The binder in this study covered a largely hydrophobic surface of NudI, a nucleoside triphosphatase from Pseudomonadota. Most of that surface was made of β-strands, with a short stretch of helix and a few loops around the margins. The binder was a 64-residue miniprotein that laid its second and third helices across the strands.

Target sequence: MRQRTIVCPVIQNQGEYLLCKMADDRGVFPGQWALSGGGMEAGETMEEALRREIREELGDALEITDVKPWAFRDDVRVKTYADGTIEQIYMIYLIFDCVSANRDVTFNEEFQAIAWVKPEALAGMDLNVATRETFRQKGLL

Starting binder: MSELEKLKKEFEELLEELEEKFPEIAKELAEQMYKIFEKTPDPEQKREVLKLFIEMLKWMLKNQ

Structure prediction before any mutation:
């Protein structure tokens, strides 16, 4: 079973969490909300990967002033290929608490919108599975 | 000593250091880390998981 490691920044500014609406051509249910993040590359430290993913997905203007490792989560994802082949992937999520000094997001083609969301509003959002599990793990759902 | 055994030893030493400095954080992380390690499917993936744990523990000890 192949393993994939995901760095996942949980970014807060003034007590609100940054969530990103997936582009319509992404995911099983277009328009779901997600945390930013992506795969670690060979040779990167986790901080290098985290800062690279933030820059790539959220732009250079978002100023991250504090980053702390918070927790781990694992999962098995099932990927189905066009030829009907099934692959199980062992996922490891590295979860970081992040604080930004501003809200200047320039999101990339993976997303169609962003929102800064109060903790009490999270339950009403259509979160993807991984993002829902991260907020559940934090006790916010 | 095998690479897996060396990594496990380093991981456990760092976890002990974290427990001494920040026992409440260390307790929660230890349960997660051992659970993930036990669930990891094969020896190569177990080595990679330990490397991730070691890196995170070093970061926490440096910045806590």
């Amino acid at each position: 079973m192949r393993q994939r490691t995901i760095v996942c920044p949980v970014i807060q500014n003034q007590g609100e969490y940054l969530l990103c609406k997936m582009a319509d051509d992404r995911g099983v249910f277009p328009g779901q909300w997600a945390l930013s993040g992506g795969g670690m590359e060979a040779g990167e430290t986790m901080e290098e990967a985290l800062r690279r993913e933030i820059r790539e997905e959220l732009g250079d203007a978002l100023e991250i002033t504090d980053v702390k490792p918070w927790a781990f989560r694992d999962d098995v994802r099932v990927k189905t290929y066009a030829d009907g082949t099934i692959e199980q992937i062992y996922m490891i999520y590295l979860i970081f608490d992040c604080v930004s000094a501003n809200r200047d997001v320039t999101f990339n083609e993976e997303f169609q919108a962003i929102a800064w969301v109060k903790p009490e509003a999270l339950a009403g959002m259509d979160l993807n599975v991984a993002t829902r599990e991260t907020f559940r793990q934090k006790g916010l759902l | 000593m095998s690479e897996l055994e060396k990594l496990k030893k380093e991981f456990e030493e760092l976890l002990e250091e974290l427990e001494e400095k920040f026992p409440e954080i260390a307790k929660e992380l230890a349960e997660q880390m051992y659970k993930i390690f036990e669930k990891t499917p094969d020896p190569e993936q177990k080595r990679e998981v330990l490397k991730l744990f070691i890196e995170m523990l070093k970061w926490m000890l440096k910045n806590q």

Every structure and outcome here came from computational prediction, and nothing was measured at the bench.

In the starting model, the binder's second helix rested on the target's Phe72 and Asp74, and the loop after it touched the target's Tyr90. The third helix ran from the target's N-terminus toward its Met46 and Pro69. In each round, a script made substitutions in the best design so far, called the reference, and the variant was compared with it.

## Round 1: E55W

Scoring E55W suggested much poorer binding to the target. The binder's Glu55, in the third helix, had packed against the target's Thr45 and Met46 and hydrogen-bonded to the Met46 backbone. With tryptophan there, no reliable pose emerged, so the new contacts could not be read. Losing the carboxylate, adding bulk, or both may have been responsible. The starting design remained the reference.

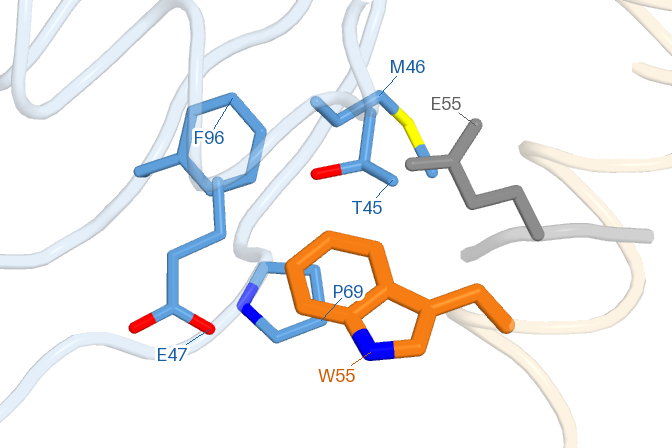
E55W near the target's Thr45, Met46 and Glu47, with the old side chain in gray, the new one in orange and target residues in blue. Dashes in these pictures mark polar contacts in a single prediction; only those that persist from model to model count as bonds in the text.

## Round 2: T40W

What T40W did, in the model, was reduce binding. The binder's Thr40 sat in the loop between the second and third helices, against the target's Tyr90. Tryptophan kept that contact, and the binder even gained packing elsewhere, on the target's Ala71 and Phe72. The contacts did not explain the decline, and threonine stayed.

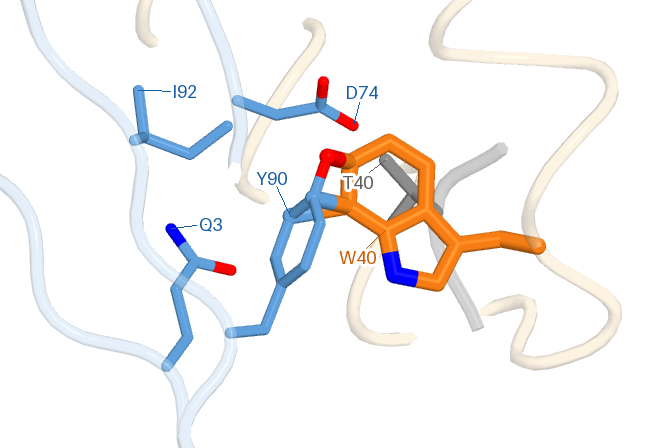
T40W with the target's Gln3, Asp74, Tyr90 and Ile92.

## Round 3: M56F

Computationally, the binder carrying M56F bound far more favorably than the reference. In the third helix, Met56 had touched the target's Met46, Pro69 and Phe72. Phenylalanine kept those partners and also reached Trp70 and Ala71, while the binder's Ile36 and Lys39 picked up the target's Ile92 and Tyr90, respectively. A flat, rigid ring probably filled this hydrophobic patch better than a flexible methionine. This variant became the reference.

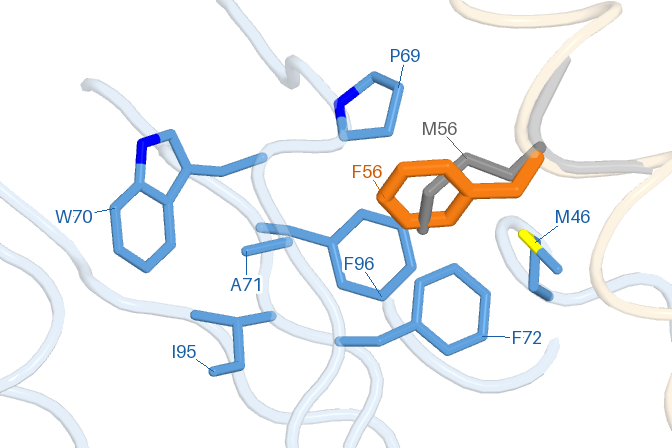
M56F among the target's Met46, Pro69, Trp70, Ala71 and Phe72.

## Round 4: Q32L

One would expect the Q32L variant to bind the target much more weakly than the reference. The binder's Gln32, in the second helix, had packed on the target's Phe72, whereas leucine only grazed Phe72 and Gln137. Leucine might seem a natural partner for an aromatic ring, but glutamine's longer reach and polar tip apparently suited the spot better. The substitution was dropped.

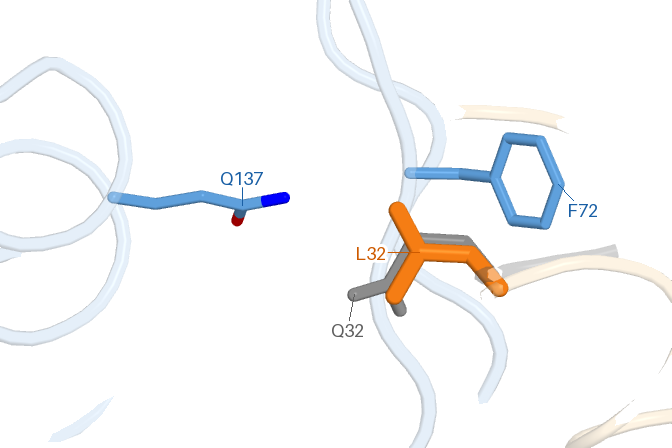
Q32L beside the target's Phe72 and Gln137.

## Round 5: E28K and Q45G

With E28K and Q45G together, predicted affinity increased. The binder's position 28, in the second helix, had no lasting target contact with either side chain. At the start of the third helix, Gln45 had hydrogen-bonded to the backbone of the target's Met1, and Gly45 instead used its own backbone to bond to the target's Gln3. Glycine may have allowed a closer approach, but neither substitution was tried alone, so the gain belonged to the pair. Both entered the new reference.

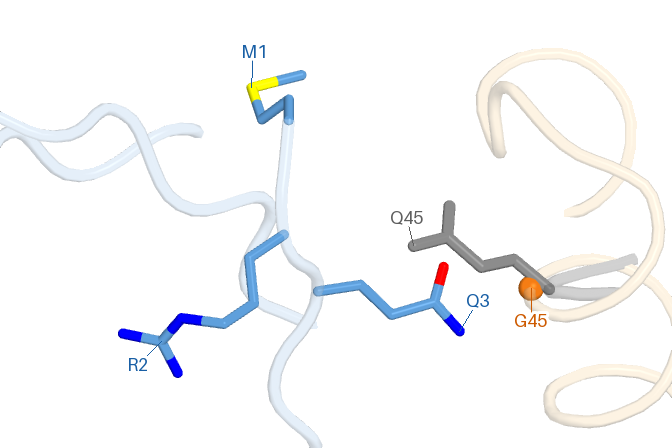
Q45G next to the target's Met1, Arg2 and Gln3.

## Round 6: E48P and E55I

Scoring E48P with E55I pointed to far poorer binding. Both sat in the binder's third helix. Proline gave up Glu48's hydrogen bond to the target's Gln3. Isoleucine still touched the target's Met46, but lost the bond to its backbone and the packing on Thr45. Proline also tends to disrupt helices, so there were several plausible causes that could not be separated. Both glutamates stayed.

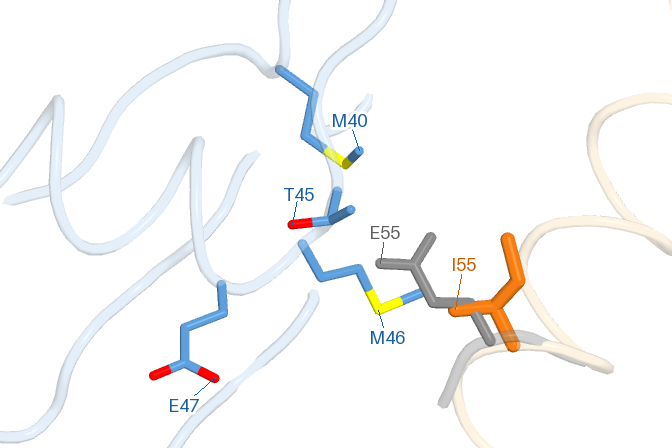
E55I with the target's Met40, Thr45, Met46 and Glu47.

## Round 7: M60V

M60V essentially left predicted binding as it was. Near the end of the binder's third helix, Met60 packed on the target's Pro69, and the shorter valine did the same. A modest hydrophobic side chain seemed to be enough here. With nothing gained, the reference kept methionine.

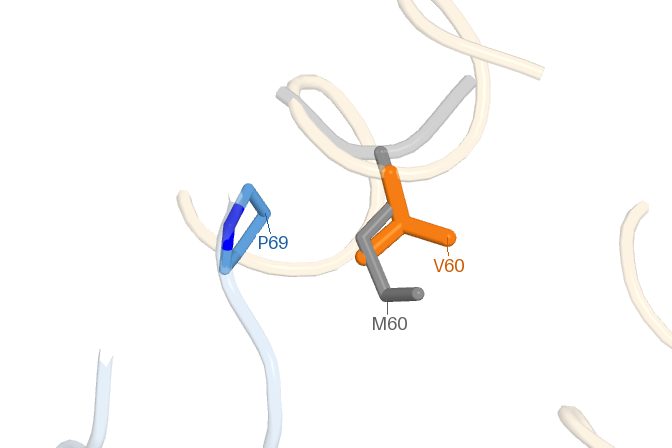
M60V beside the target's Pro69.

## Round 8: K9E

In the calculations, the binder carrying K9E bound comparably to the reference. Position 9 lay in the binder's first helix, where neither lysine nor glutamate made steady contact with the target. The charge reversal was presumably too remote to matter, and it was not kept.

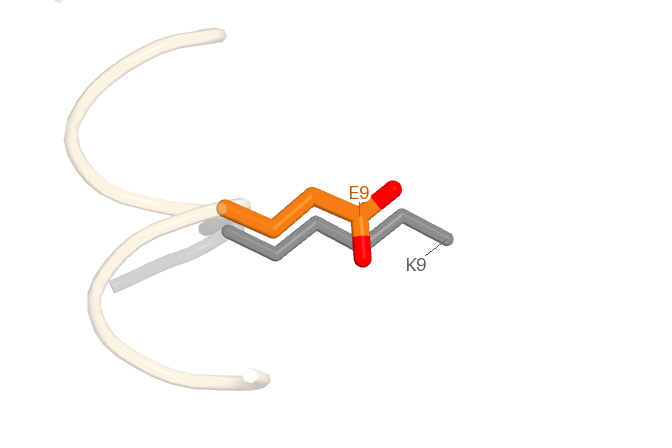
K9E, with no target residue close enough to be drawn.

## Round 9: T40I and M60V

The variant with T40I and M60V would be expected to bind more weakly than the reference. In the binder's loop, Ile40 kept the target's Tyr90 and added Gln3, while Val60 still packed on the target's Pro69. Elsewhere, the binder's Lys35 lost its salt bridge to the target's Asp74. Because M60V had been neutral alone, suspicion fell on the larger loop residue, which may have shifted the neighboring helix. Neither substitution was retained.

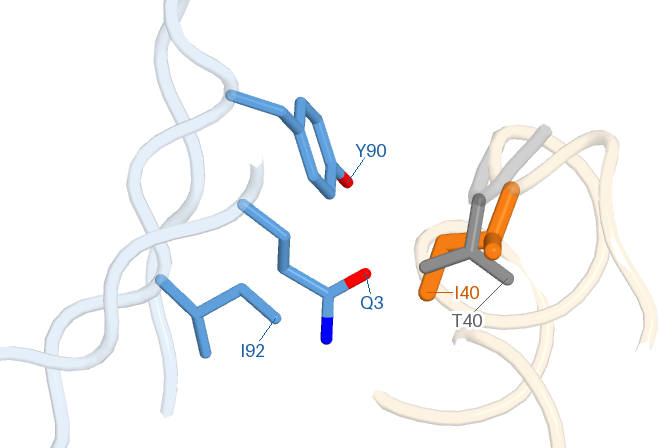
T40I with the target's Gln3, Tyr90 and Ile92.

## Round 10: L29F

With L29F on the binder, computed affinity fell sharply. Leu29, in the second helix, had only brushed the target's Trp70, Ala71 and Phe72. Phenylalanine packed properly on Trp70 and Ala71, but the binder's Phe56 lost its own contact with Trp70. The two rings may have competed for the same space, so that a new contact came at the expense of a better one. Leucine stayed.

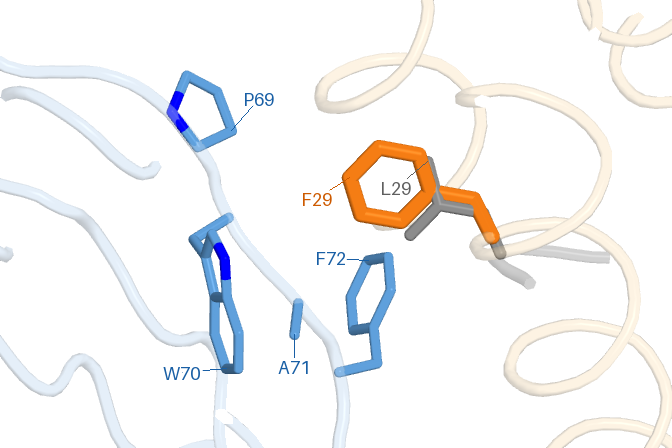
L29F against the target's Pro69, Trp70, Ala71 and Phe72.

## Round 11: I25M and T40I

Scoring I25M with T40I suggested poorer binding. The binder's position 25, in the second helix, made no steady target contact before or after, and Ile40 packed on the target's Tyr90 as threonine had. The binder's Ile36 traded the target's Ile92 for Tyr90, and the salt bridge from the binder's Lys35 to the target's Asp74 disappeared again. That echo of round 9 implicated T40I, although it was never tested alone. The reference stood.

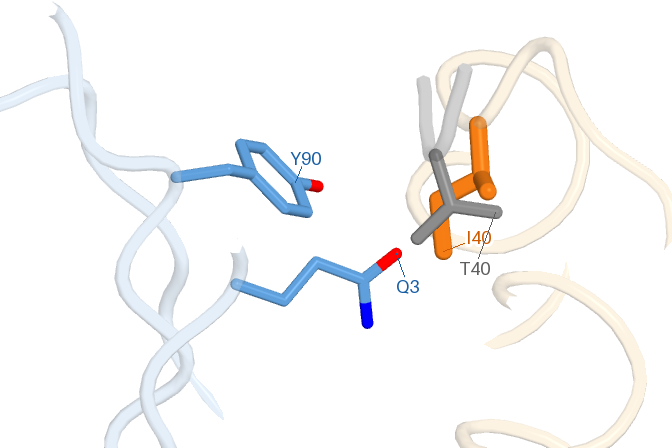
T40I near the target's Gln3 and Tyr90.

## Round 12: L52V

The modelled effect of L52V was to reduce binding. From the middle of the third helix, the binder's Leu52 had spanned the target's Thr5, Met40 and Leu94. Valine held on to Leu94 alone. It was probably too short to cover this patch, and new packing by the binder's second helix did not make up the difference. Leucine was retained.

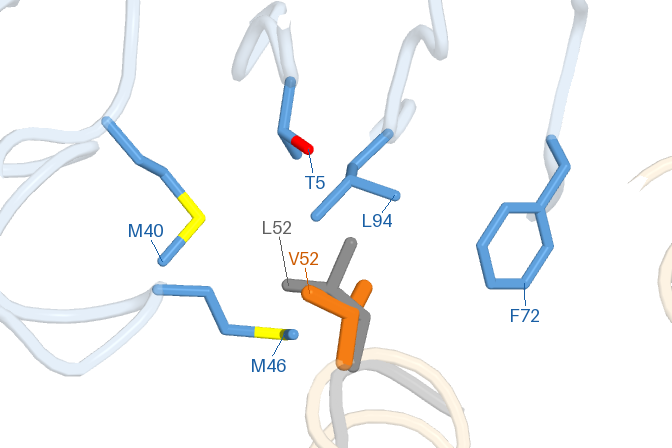
L52V with the target's Thr5, Met40 and Leu94.

## Round 13: K21E and N63T

Computationally, the binder with K21E and N63T bound about as well as the reference. Its position 21, in the first helix, stayed clear of the target. At the tip of the third helix, Asn63 had no steady partner, and threonine just skimmed the target's Pro69. Such peripheral changes gave the interface little to respond to, and neither was carried forward.

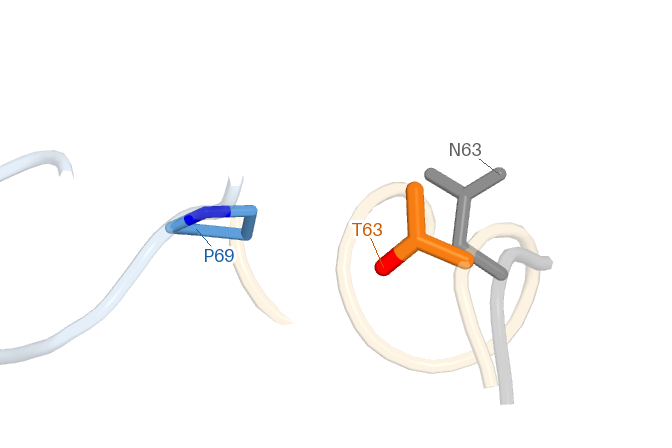
N63T near the target's Pro69.

## Round 14: P41Q

One would expect the P41Q variant to bind about as tightly as the reference. Pro41, in the binder's loop, had made only glancing contact with the target's Met1 and Gln3, and glutamine made none that lasted. Neither that light touch nor proline's rigidity appeared to contribute much. The reference was unchanged.

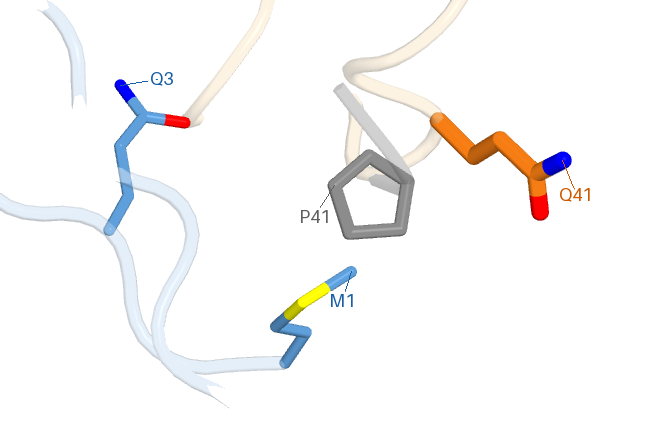
P41Q with the target's Met1 and Gln3.

## Round 15: Q32F

Q32F lowered predicted affinity by a large margin. In the current reference, the binder's Gln32 both packed on the target's Phe72 and hydrogen-bonded to its backbone. Phenylalanine spread across the target's Phe72, Arg73 and Asp74 but could not make that bond. The binder's Met33 and Ile36 also came off Phe72, and Ile36 off Asp74. Together with round 4, this suggested that the site needed a slender side chain with a polar end. Glutamine stayed.

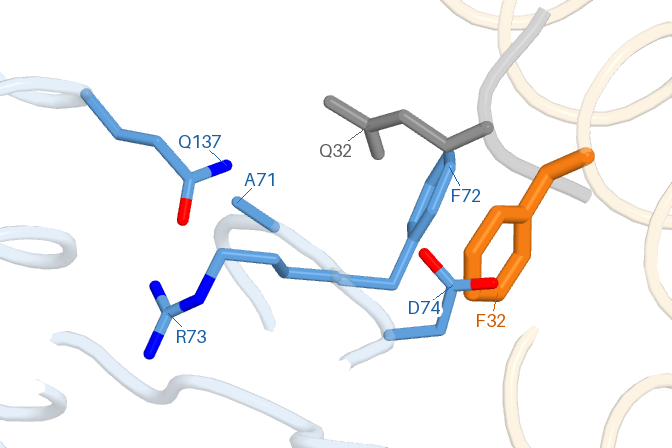
Q32F alongside the target's Phe72, Arg73 and Asp74.

## Round 16: F56L

Scoring F56L indicated much poorer binding. Leucine at the binder's position 56 touched the target's Met46, Pro69 and Phe72 but not Trp70 or Ala71, the same footprint methionine had shown. Being hydrophobic was evidently not enough, and the ring's broader coverage was the likely difference. Phenylalanine remained in the reference.

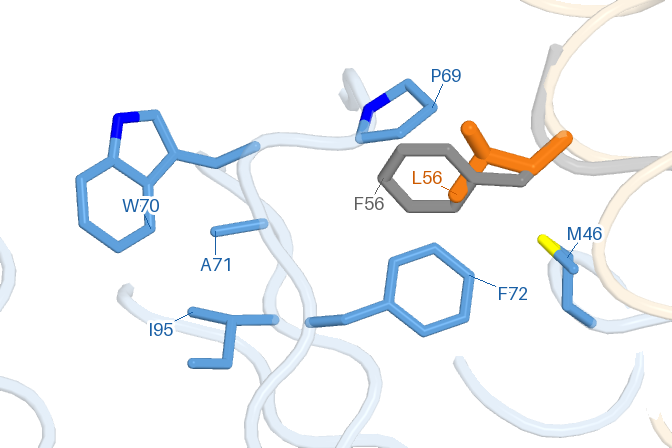
F56L among the target's Met46, Pro69, Trp70, Ala71 and Phe72.

## Round 17: G45Q and F56W

Together, G45Q and F56W reduced binding in the model. The binder's restored Gln45 merely brushed the target's first three residues, and glycine's backbone bond to Gln3 was gone. Trp56 kept all of phenylalanine's partners and extended to the target's Leu94 and Phe96. The lost bond, an oversized ring, or both could have caused the decline, so tryptophan's own effect remained unknown. The pair was dropped.

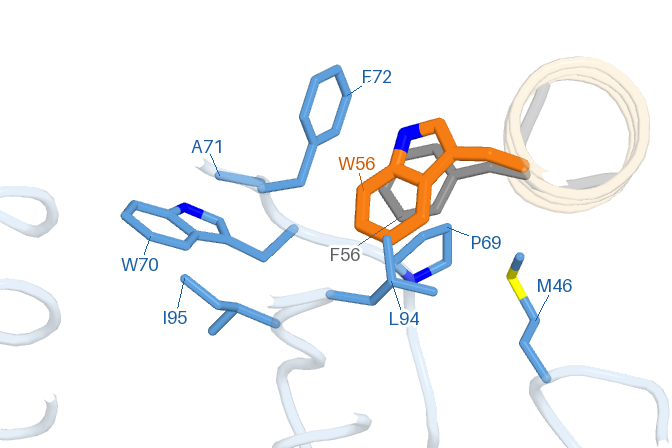
F56W with the target's Met46, Pro69, Trp70, Ala71, Phe72 and Leu94.

## Round 18: F37Y and M60V

The binder carrying F37Y and M60V was computed to bind comparably to the reference. Its position 37, in the second helix, had no steady target contact with or without the added hydroxyl. Val60 again packed on the target's Pro69, consistent with round 7. Neither substitution was adopted.

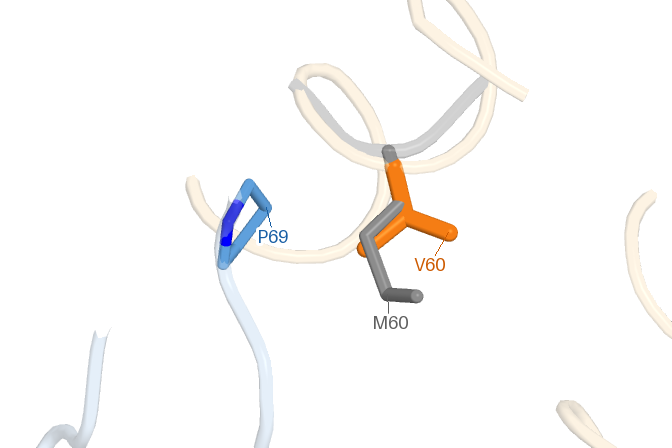
M60V next to the target's Pro69.

## Round 19: W59M

The W59M variant would be expected to bind more weakly than the reference. In the third helix, the binder's Trp59 had covered the target's Met46, Glu47, Val67, Pro69 and Phe96. Methionine lost Glu47 and Val67, probably because a narrow chain could not span a surface that had accommodated the whole indole ring. Tryptophan stayed.

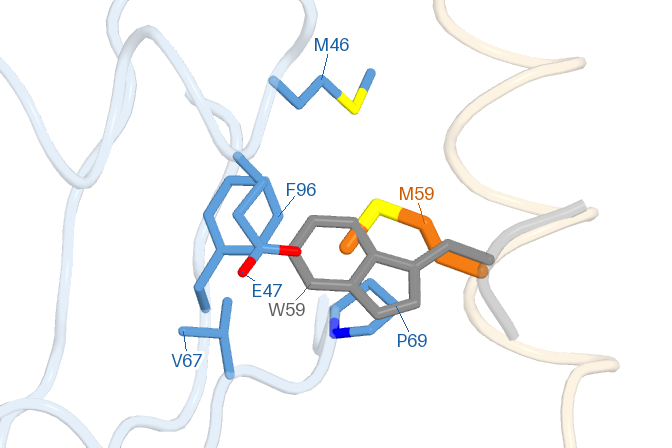
W59M with the target's Met46, Glu47, Val67, Pro69 and Phe96.

## The best design

The best design was the reference set in round 5, carrying M56F, E28K and Q45G. It was predicted to bind far better than the starting design, and its interface was modelled with confidence.

Final binder: MSELEKLKKEFEELLEELEEKFPEIAKKLAEQMYKIFEKTPDPEGKREVLKLFIEFLKWMLKNQ

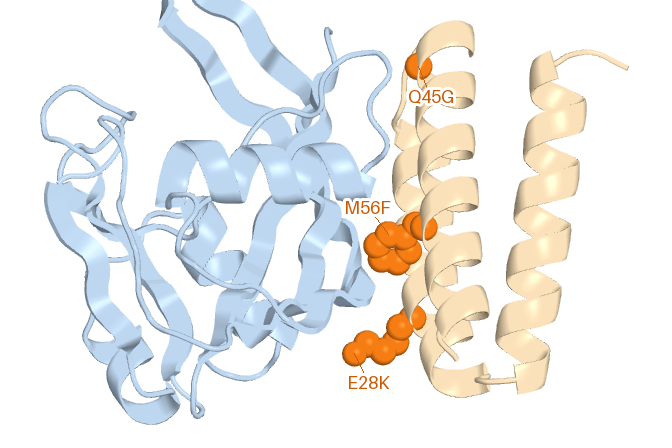
The final complex, with the target in pale blue, the binder in pale orange and the side chains that differ from the start as orange spheres.

## What this target wants

The predictions favored a hydrophobic center supplied by the binder's third helix. That meant phenylalanine at 56, reaching from the target's Met46 across Pro69 to Phe72, tryptophan at 59 over the target's Val67 and Phe96, and leucine at 52 against the target's Thr5, Met40 and Leu94. Smaller replacements lowered predicted binding at all three positions. The binder's Met33, Ile36 and Phe53 also packed on the target's Phe72, but were never varied.

Around that center, the models favored polar contacts, especially the binder's Gln32 bonding to the backbone of the target's Phe72 and its Glu55 to the backbone of Met46. The best design also had Lys35 and Lys39 paired with the target's Asp74, and Gly45 and Glu48 bonded to the target's Gln3, though their separate contributions were not isolated.

The predictions argued against hydrophobic replacements at the binder's positions 32 and 55, a phenylalanine at 29 next to Phe56, and bulkier residues in place of Thr40. Positions 9, 21, 37, 41, 60 and 63 tolerated the substitutions tried. Extra contacts alone were a poor guide, and the computed preference was for filling the hydrophobic patch while keeping the surrounding hydrogen bonds and salt bridges intact.